The target is a DUF2528 family protein from Enterobacterales.

Target sequence: MPNIKRYEIDYDWKANVTVEIDHDIVTDDALHELNNFWSNAEWRVEQHDGVLNAVLKMLAREIIFIQFTAGYTIDGLIKQFDWDSGNGQEGWPPMDGSHGIKIIDTEDLDIDYDDMSIKVKAVPQAA

Starting antibody Fv, numbered sequentially along each chain: VH: QVQLVQSGAEVKKPGASVKVSCKAFGYTFTDYLIHWVRQAPGQGLEWVGWIRADRGSTNYAQKFQGRVTMTRDTSISTAYMELSRLRSDDTAVYYCARSSIYEYYFDIWGQGTMVTVSS VL: DIQMTQSPSSVSASVGDRVTIACRASESIGKNLNWYQQRPGKAPQLLIYAASTLQSGVPSRFSGSGSGTDFTLTINSLQPEDFATYYCQQDLKYPLTFGGGTKLEIK

Predicted complex (target, then binder):
Amino acid sequence: MPNIKRYEIDYDWKANVTVEIDHDIVTDDALHELNNFWSNAEWRVEQHDGVLNAVLKMLAREIIFIQFTAGYTIDGLIKQFDWDSGNGQEGWPPMDGSHGIKIIDTEDLDIDYDDMSIKVKAVPQAA
Amino acid sequence: QVQLVQSGAEVKKPGASVKVSCKAFGYTFTDYLIHWVRQAPGQGLEWVGWIRADRGSTNYAQKFQGRVTMTRDTSISTAYMELSRLRSDDTAVYYCARSSIYEYYFDIWGQGTMVTVSS
Amino acid sequence: DIQMTQSPSSVSASVGDRVTIACRASESIGKNLNWYQQRPGKAPQLLIYAASTLQSGVPSRFSGSGSGTDFTLTINSLQPEDFATYYCQQDLKYPLTFGGGTKLEIK
């Protein structure tokens, strides 16, 4: 029986990403390899209480950005990580579960006019 | 047998609302999405949105946002679509159809519900 | 929105003929393309999903092909019961969109 855990990453109740990770495939070494693809890896591990949390937050941010700009169905989103079809997101494996990470669900970012406020500012004077 | 059975035809005046039901048989209702697709007389198919049966979350086509509400009652395996502020160009057959959560091909369809909006 | 364009809008053919129906997406949809058959007065029925995978119970005379933007549905050895309208549908992006339909008339 695979060691699969489901993680829900909530962005301040405004967006949500759910993924499953097979920890028999995605070991601590694999998580560090993913995290080390980008600079400041050690800082992210310390800041986010471990490499798993660092990777999950980076992944959720990537997914939220894709969905904000493109609005894929879940299958469509998974296919954006498919290198064999000519897609793929740099630094990320496939997200269909074949490499131990599977996208399960997203609740896409909602930009609501009621969350905006407007202030009038003075125009700066030229020197 | 796996099937979706819809409520009967409706005749409405402009400005009214309509609520169509879609009852599921022969499968685990909470494992799937229920989509709503409409077809104006002599016209093609238009996707309205879906409801996720297990937790009631929805996704609506932008065209219907603000006028459509999808709900479900898991105790009777039934999905509902309510369309408000009806106008004559809402006259159509409204179908429910199911898909998996991941891939949105519609393997089971309801028989359709004719909604006629006339002054 | 991804627009789906079908051609021809109608076609007449005889029993036993081979018929090909085209569907074009306004942007690449990979293989996220489904085909439906709708007989007069009936709900649509799934024929093919993922561009080329035949739904269970659908006769083998139906086949689908294509990827990216250009797709075809082929009916080999046309039968009288194949008189219907055929729709393509993409499931890559919201909103889900259908082609305008192709009406197949049997001579």

All structures and effects on binding described here are computed predictions, not laboratory measurements.

## VL D91N

What happens when VL D91N removes a negative charge from CDR-L3? The variant ranks far lower than the starting design. VL D91 hydrogen-bonds through its backbone to target T73, while its side chain sits near the similarly charged target D75. Asparagine might be expected to ease that repulsion, but the variant has no reliably predicted pose, so contacts cannot explain the drop.

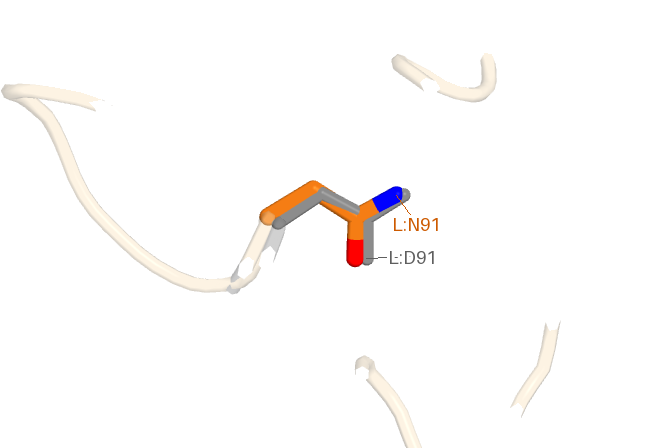
VL D91N, with no target residue near enough to draw; close-ups show the old side chain in gray, the new one in orange and target residues in blue. Dashes in these pictures mark polar contacts in a single prediction; the text counts only contacts that most of the models share.

## VH R55K+Y104W

How does the Fv respond to VH R55K+Y104W? The modelled interaction gets much weaker. In the starting design, VH R55 in CDR-H2 forms a salt bridge with target D105, and VH Y104 in CDR-H3 rests against target T73. With lysine and the larger tryptophan, the Fv cannot be placed on the target with confidence, and this variant alone cannot separate their effects.

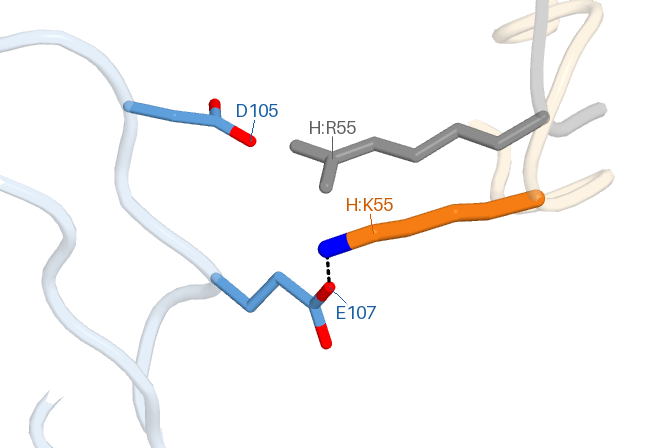
VH R55K beside target D105 and E107.

## VH Y102T

What does a smaller side chain do in CDR-H3? VH Y102T is predicted to be advantageous and becomes the running best. The tyrosine lies against target I74 and I104 and makes a backbone hydrogen bond with target D75. Threonine keeps that bond and the I74 contact, trading I104 for packing against D75.

Elsewhere, VL L92 gains contact with target G76, and VL K93 with target G71. The compact residue may let the Fv settle more closely against this stretch.

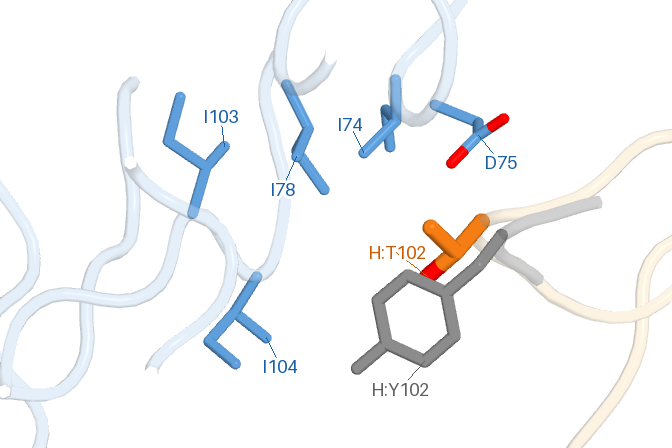
VH Y102T among target I74, D75, I78, I103 and I104.

## VL L92S

What follows when VL L92S puts a small polar residue in CDR-L3? The variant ranks lower than the running best. Serine preserves the backbone hydrogen bonds to target T73 but loses leucine's packing against target Y72 and G76. This suggests that the nonpolar side chain contributes something beyond the backbone pairing.

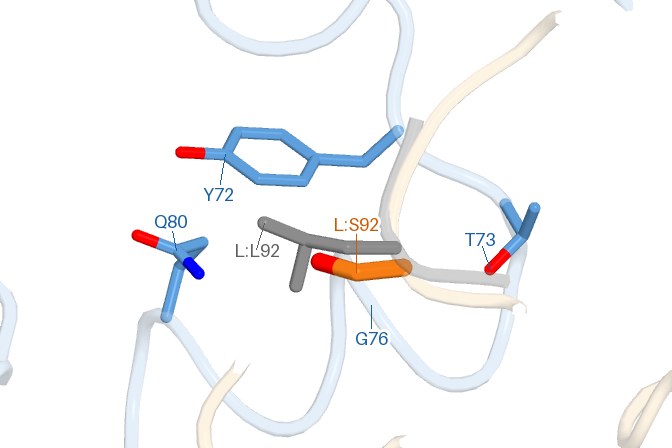
VL L92S with target Y72, T73, G76 and Q80.

## VH R55K

How does VH R55K fare alone? It is predicted to be tolerated, ranking about level with the running best, which keeps its arginine. At this stage VH R55 forms salt bridges with target D105 and E107, and lysine does the same. The earlier double mutant's drop may therefore owe more to VH Y104W, although the background has changed since.

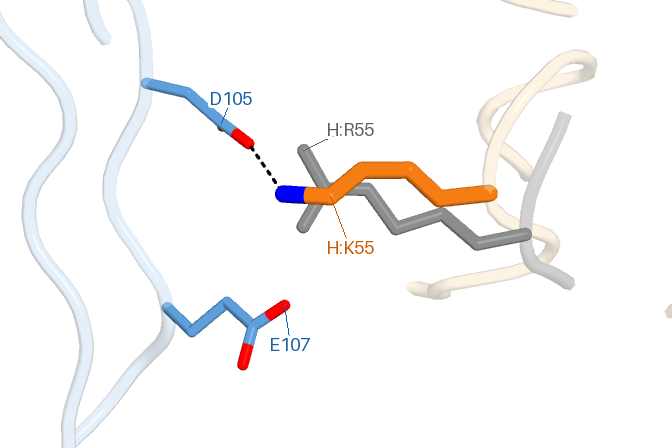
VH R55K next to target D105 and E107.

## VL Y94M

What comes of swapping a ring for a flexible chain with VL Y94M? The modelled interaction gets stronger, and the mutation joins VH Y102T in the running best. This CDR-L3 position keeps its backbone hydrogen bond with target G71 and its contact with target Y72, but gives up packing against target T73.

VH S57 gains a hydrogen bond to target E107, while the recently added contacts of VL L92 and K93 disappear. The benefit may come from a small shift of the whole interface, since the local contacts do not explain it.

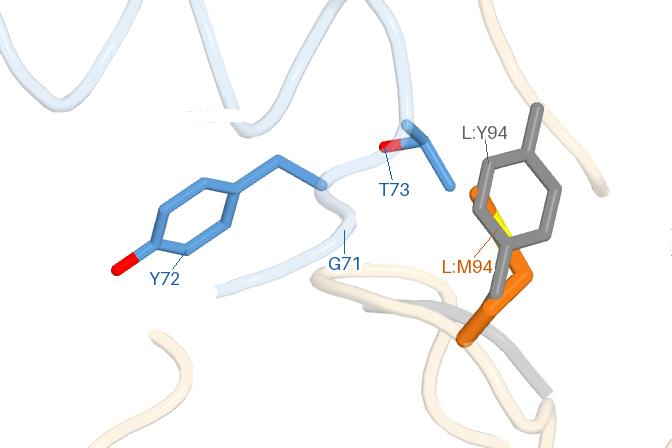
VL Y94M alongside target G71, Y72 and T73.

## VH R55A

What if VH R55A trims the arginine to a methyl group? The mutation is predicted to be damaging. Arginine lies along target E107 and pairs with the charges of target D105 and E107, whereas alanine only grazes E107. Given that lysine is tolerated, the loss probably reflects the missing positive charge and reach.

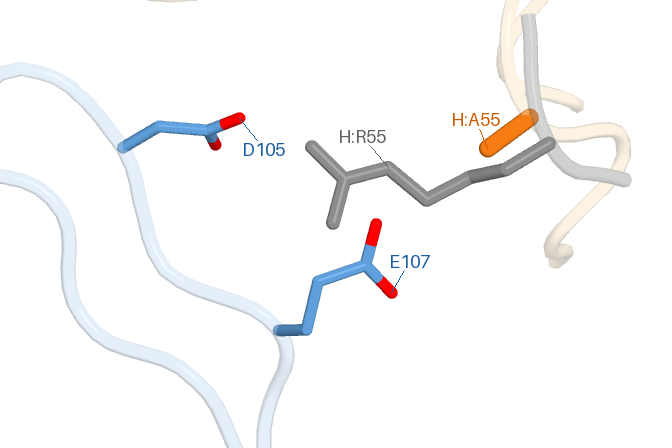
VH R55A with target D105 and E107.

## VH R55W

How does a large aromatic residue compare at the same position? VH R55W ranks lower than the running best. Tryptophan makes only glancing contact with target T18, D105 and E107, and the salt bridges are gone. VH S57 also loses its bond to target E107, and VL M94 its contact with target Y72. Bulk appears to be no substitute for charge on this acidic strand.

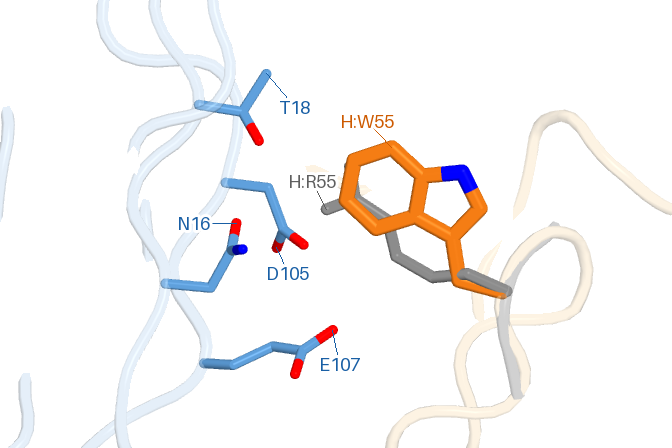
VH R55W near target N16, T18, D105 and E107, with the old binder overlaid on the new pose.

## VH R52K+E103H

What is the effect of changing CDR-H2 and CDR-H3 together with VH R52K+E103H? The variant ranks higher, and both mutations enter the running best. VH R52 forms a salt bridge with target D105. Lysine keeps it, adds a salt bridge and packing with target E107, and hydrogen-bonds to the backbone of target T106. VH H103 still sits against target D75, but without glutamate's like charge.

Nearby, VH R55 trades target D105 for E8, and VH I101 comes to rest on D105. Better charge pairing and reduced repulsion are both plausible causes, and neither mutation is tested alone.

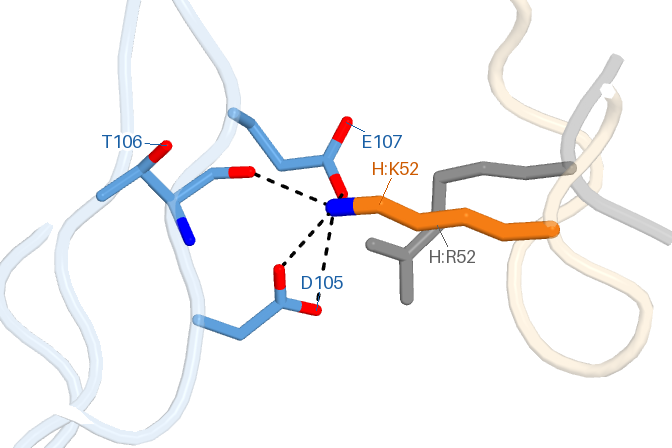
VH R52K with target D105, T106 and E107.

## VL N32D

What does VL N32D, an acid in CDR-L1, do between opposite target charges? The modelled interaction gets weaker. Neutral asparagine hydrogen-bonds to both target D75 and K79. Aspartate gains a salt bridge with K79 but brings negative charge close to D75, and VH I101 loses its contact with target D105. The repulsion seems to outweigh the new ion pair.

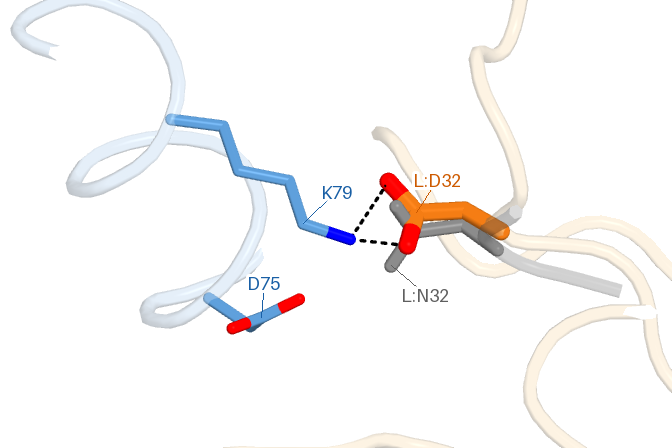
VL N32D beside target D75 and K79.

## VH K52P

How does CDR-H2 respond to proline? VH K52P is predicted to be severely damaging. The lysine's salt bridges to target D105 and E107 and its bond to the target T106 backbone vanish, and proline finds no consistent partner. VH S57 also loses its hydrogen bond to target E107, so proline's constrained backbone may disturb the loop as well.

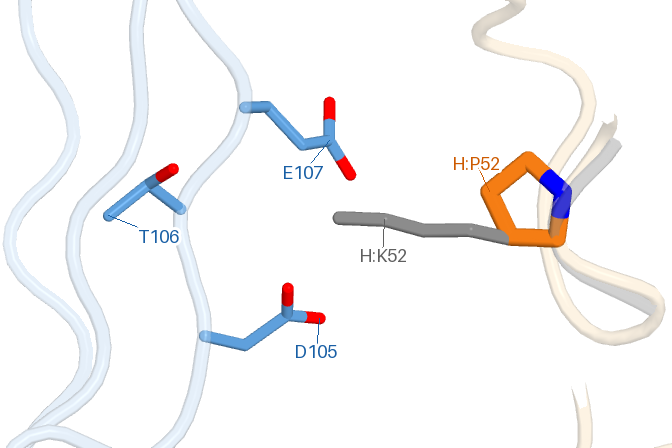
VH K52P near target D105, T106 and E107.

## VH T102M

What happens when VH T102M lengthens this CDR-H3 side chain? The variant ranks lower than the running best. Methionine retains threonine's contacts with target I74 and D75, including the backbone hydrogen bond, and also reaches target I78 on the same helix. The contacts do not explain the decline, a reminder that touching more of the target need not improve a prediction.

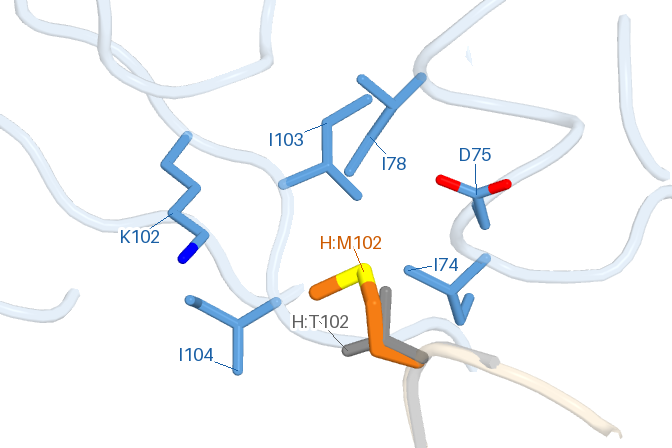
VH T102M among target I74, D75, I78, K102, I103 and I104.

## VL L96D

How does VL L96D play out at the fringe of the CDR-L3 contact? The modelled interaction gets weaker. Leucine and aspartate each only brush target T73, but with aspartate, VL M94 loses its packing against target Y72 and T73. The effect looks indirect, perhaps because a charge in place of a nonpolar residue unsettles the loop.

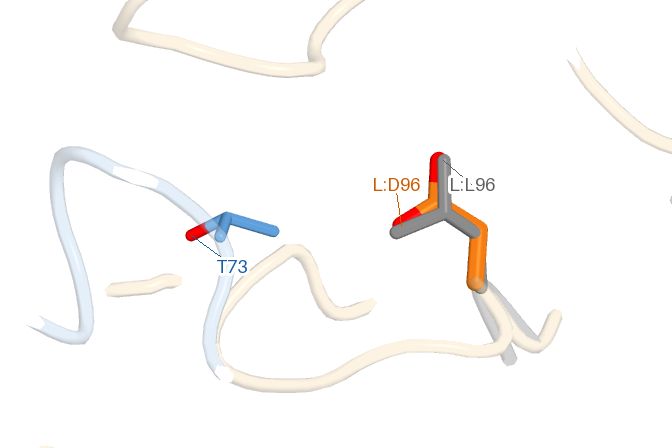
VL L96D with target T73.

## VL D91S

What does serine do at VL position 91? VL D91S ranks far lower than the running best. The backbone hydrogen bond to target T73 survives, but VL N32 loses its bond to target D75. Since asparagine here also brings a large drop, the aspartate may help organize the surrounding VL loops, a role its direct target contacts do not reveal.

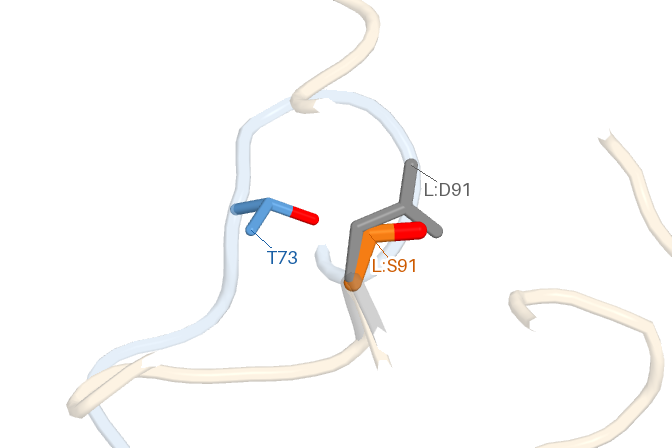
VL D91S next to target T73.

## VH R55K + VL N32E

What results from combining VH R55K + VL N32E? The pair is predicted to be damaging. VH K55 keeps arginine's interactions with target E107 and bridges to target D105 in place of E8. VL E32 replaces asparagine's hydrogen bonds with a salt bridge to target K79 and a like charge beside target D75. The glutamate is the likelier cause, because VH R55K alone is tolerated in an earlier background and VL N32D shows the same conflict.

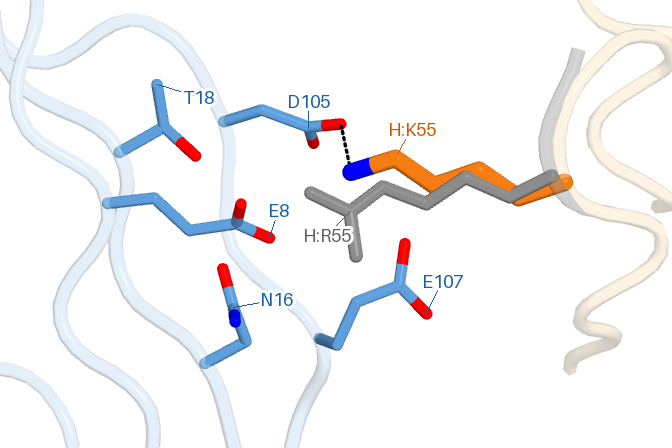
VH R55K with target E8, N16, T18, D105 and E107.

## VH T102V + VL M94L

How do the conservative swaps VH T102V + VL M94L fare? The modelled interaction gets weaker. Valine, similar to threonine in shape, keeps the same contacts with target I74 and D75. Leucine holds the backbone bond to target G71 but loses the packing against target Y72 and T73 that methionine has in the running best. That loss could explain the result, though a cost from removing threonine's hydroxyl cannot be excluded.

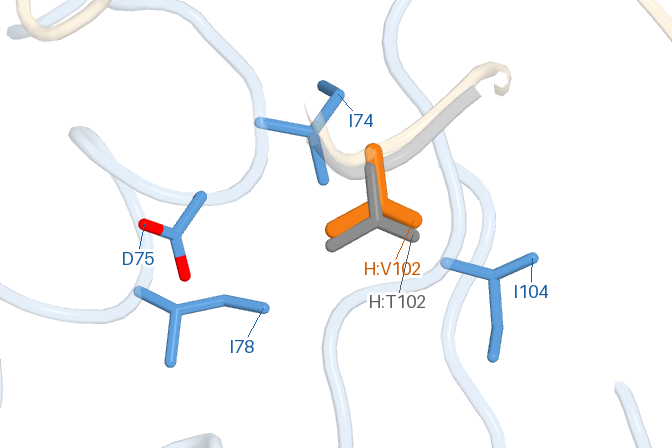
VH T102V among target I74, D75, I78 and I104.

## VL M94N

What if VL M94N makes this position polar? The mutation is predicted to be tolerated, with a ranking about the same, and the running best keeps methionine. Asparagine gives up packing against target Y72 and T73, but keeps the backbone bond with target G71 and adds a side-chain hydrogen bond to that residue's backbone. The new bond may offset the lost packing.

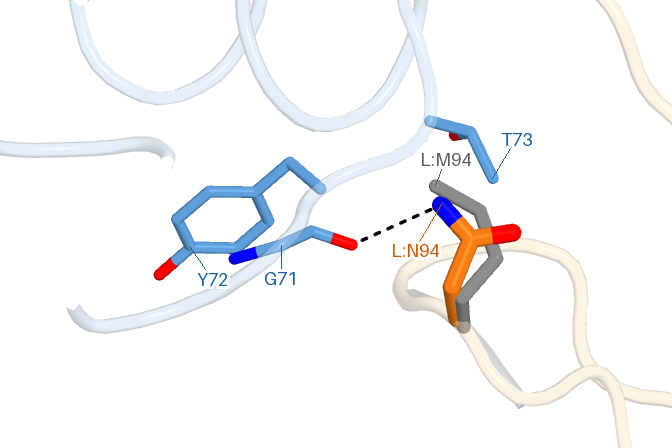
VL M94N alongside target G71, Y72 and T73.

## What this target wants from a binder

The best design overall carries VH R52K+Y102T+E103H and VL Y94M. It ranks far higher than the start, and its interface is confidently predicted.

Final sequence: VH: QVQLVQSGAEVKKPGASVKVSCKAFGYTFTDYLIHWVRQAPGQGLEWVGWIKADRGSTNYAQKFQGRVTMTRDTSISTAYMELSRLRSDDTAVYYCARSSITHYYFDIWGQGTMVTVSS VL: DIQMTQSPSSVSASVGDRVTIACRASESIGKNLNWYQQRPGKAPQLLIYAASTLQSGVPSRFSGSGSGTDFTLTINSLQPEDFATYYCQQDLKMPLTFGGGTKLEIK

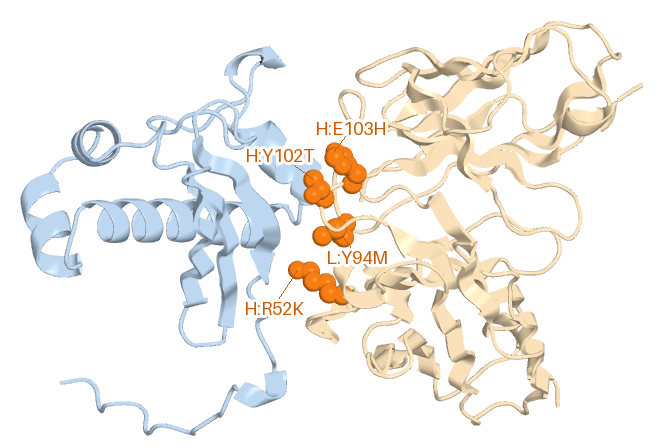
The final complex, with the target in pale blue, the binder in pale orange and side chains that differ from the start as orange spheres.

Opposite the target's acidic strand residues E8, D105 and E107, the predictions favor long, positively charged side chains. That means lysine at VH 52 and arginine or lysine at VH 55, supported by a hydrogen bond from VH S57. Proline at VH 52 and alanine or tryptophan at VH 55 are disfavored.

Around target D75 on the helix, they favor compact threonine at VH 102 over tyrosine or methionine, and neutral asparagine at VL 32 over an acid. Histidine at VH 103 fits this pattern, though its evidence is shared with VH R52K.

Along the target's G71 to T73 loop, CDR-L3 supplies backbone hydrogen bonds and VH Y104 adds packing. Here the predictions favor leucine at VL 92, methionine or asparagine at VL 94, and leucine over aspartate at VL 96. They also argue against removing every acid near this negatively charged surface: both replacements of VL D91 greatly weaken the modelled interaction.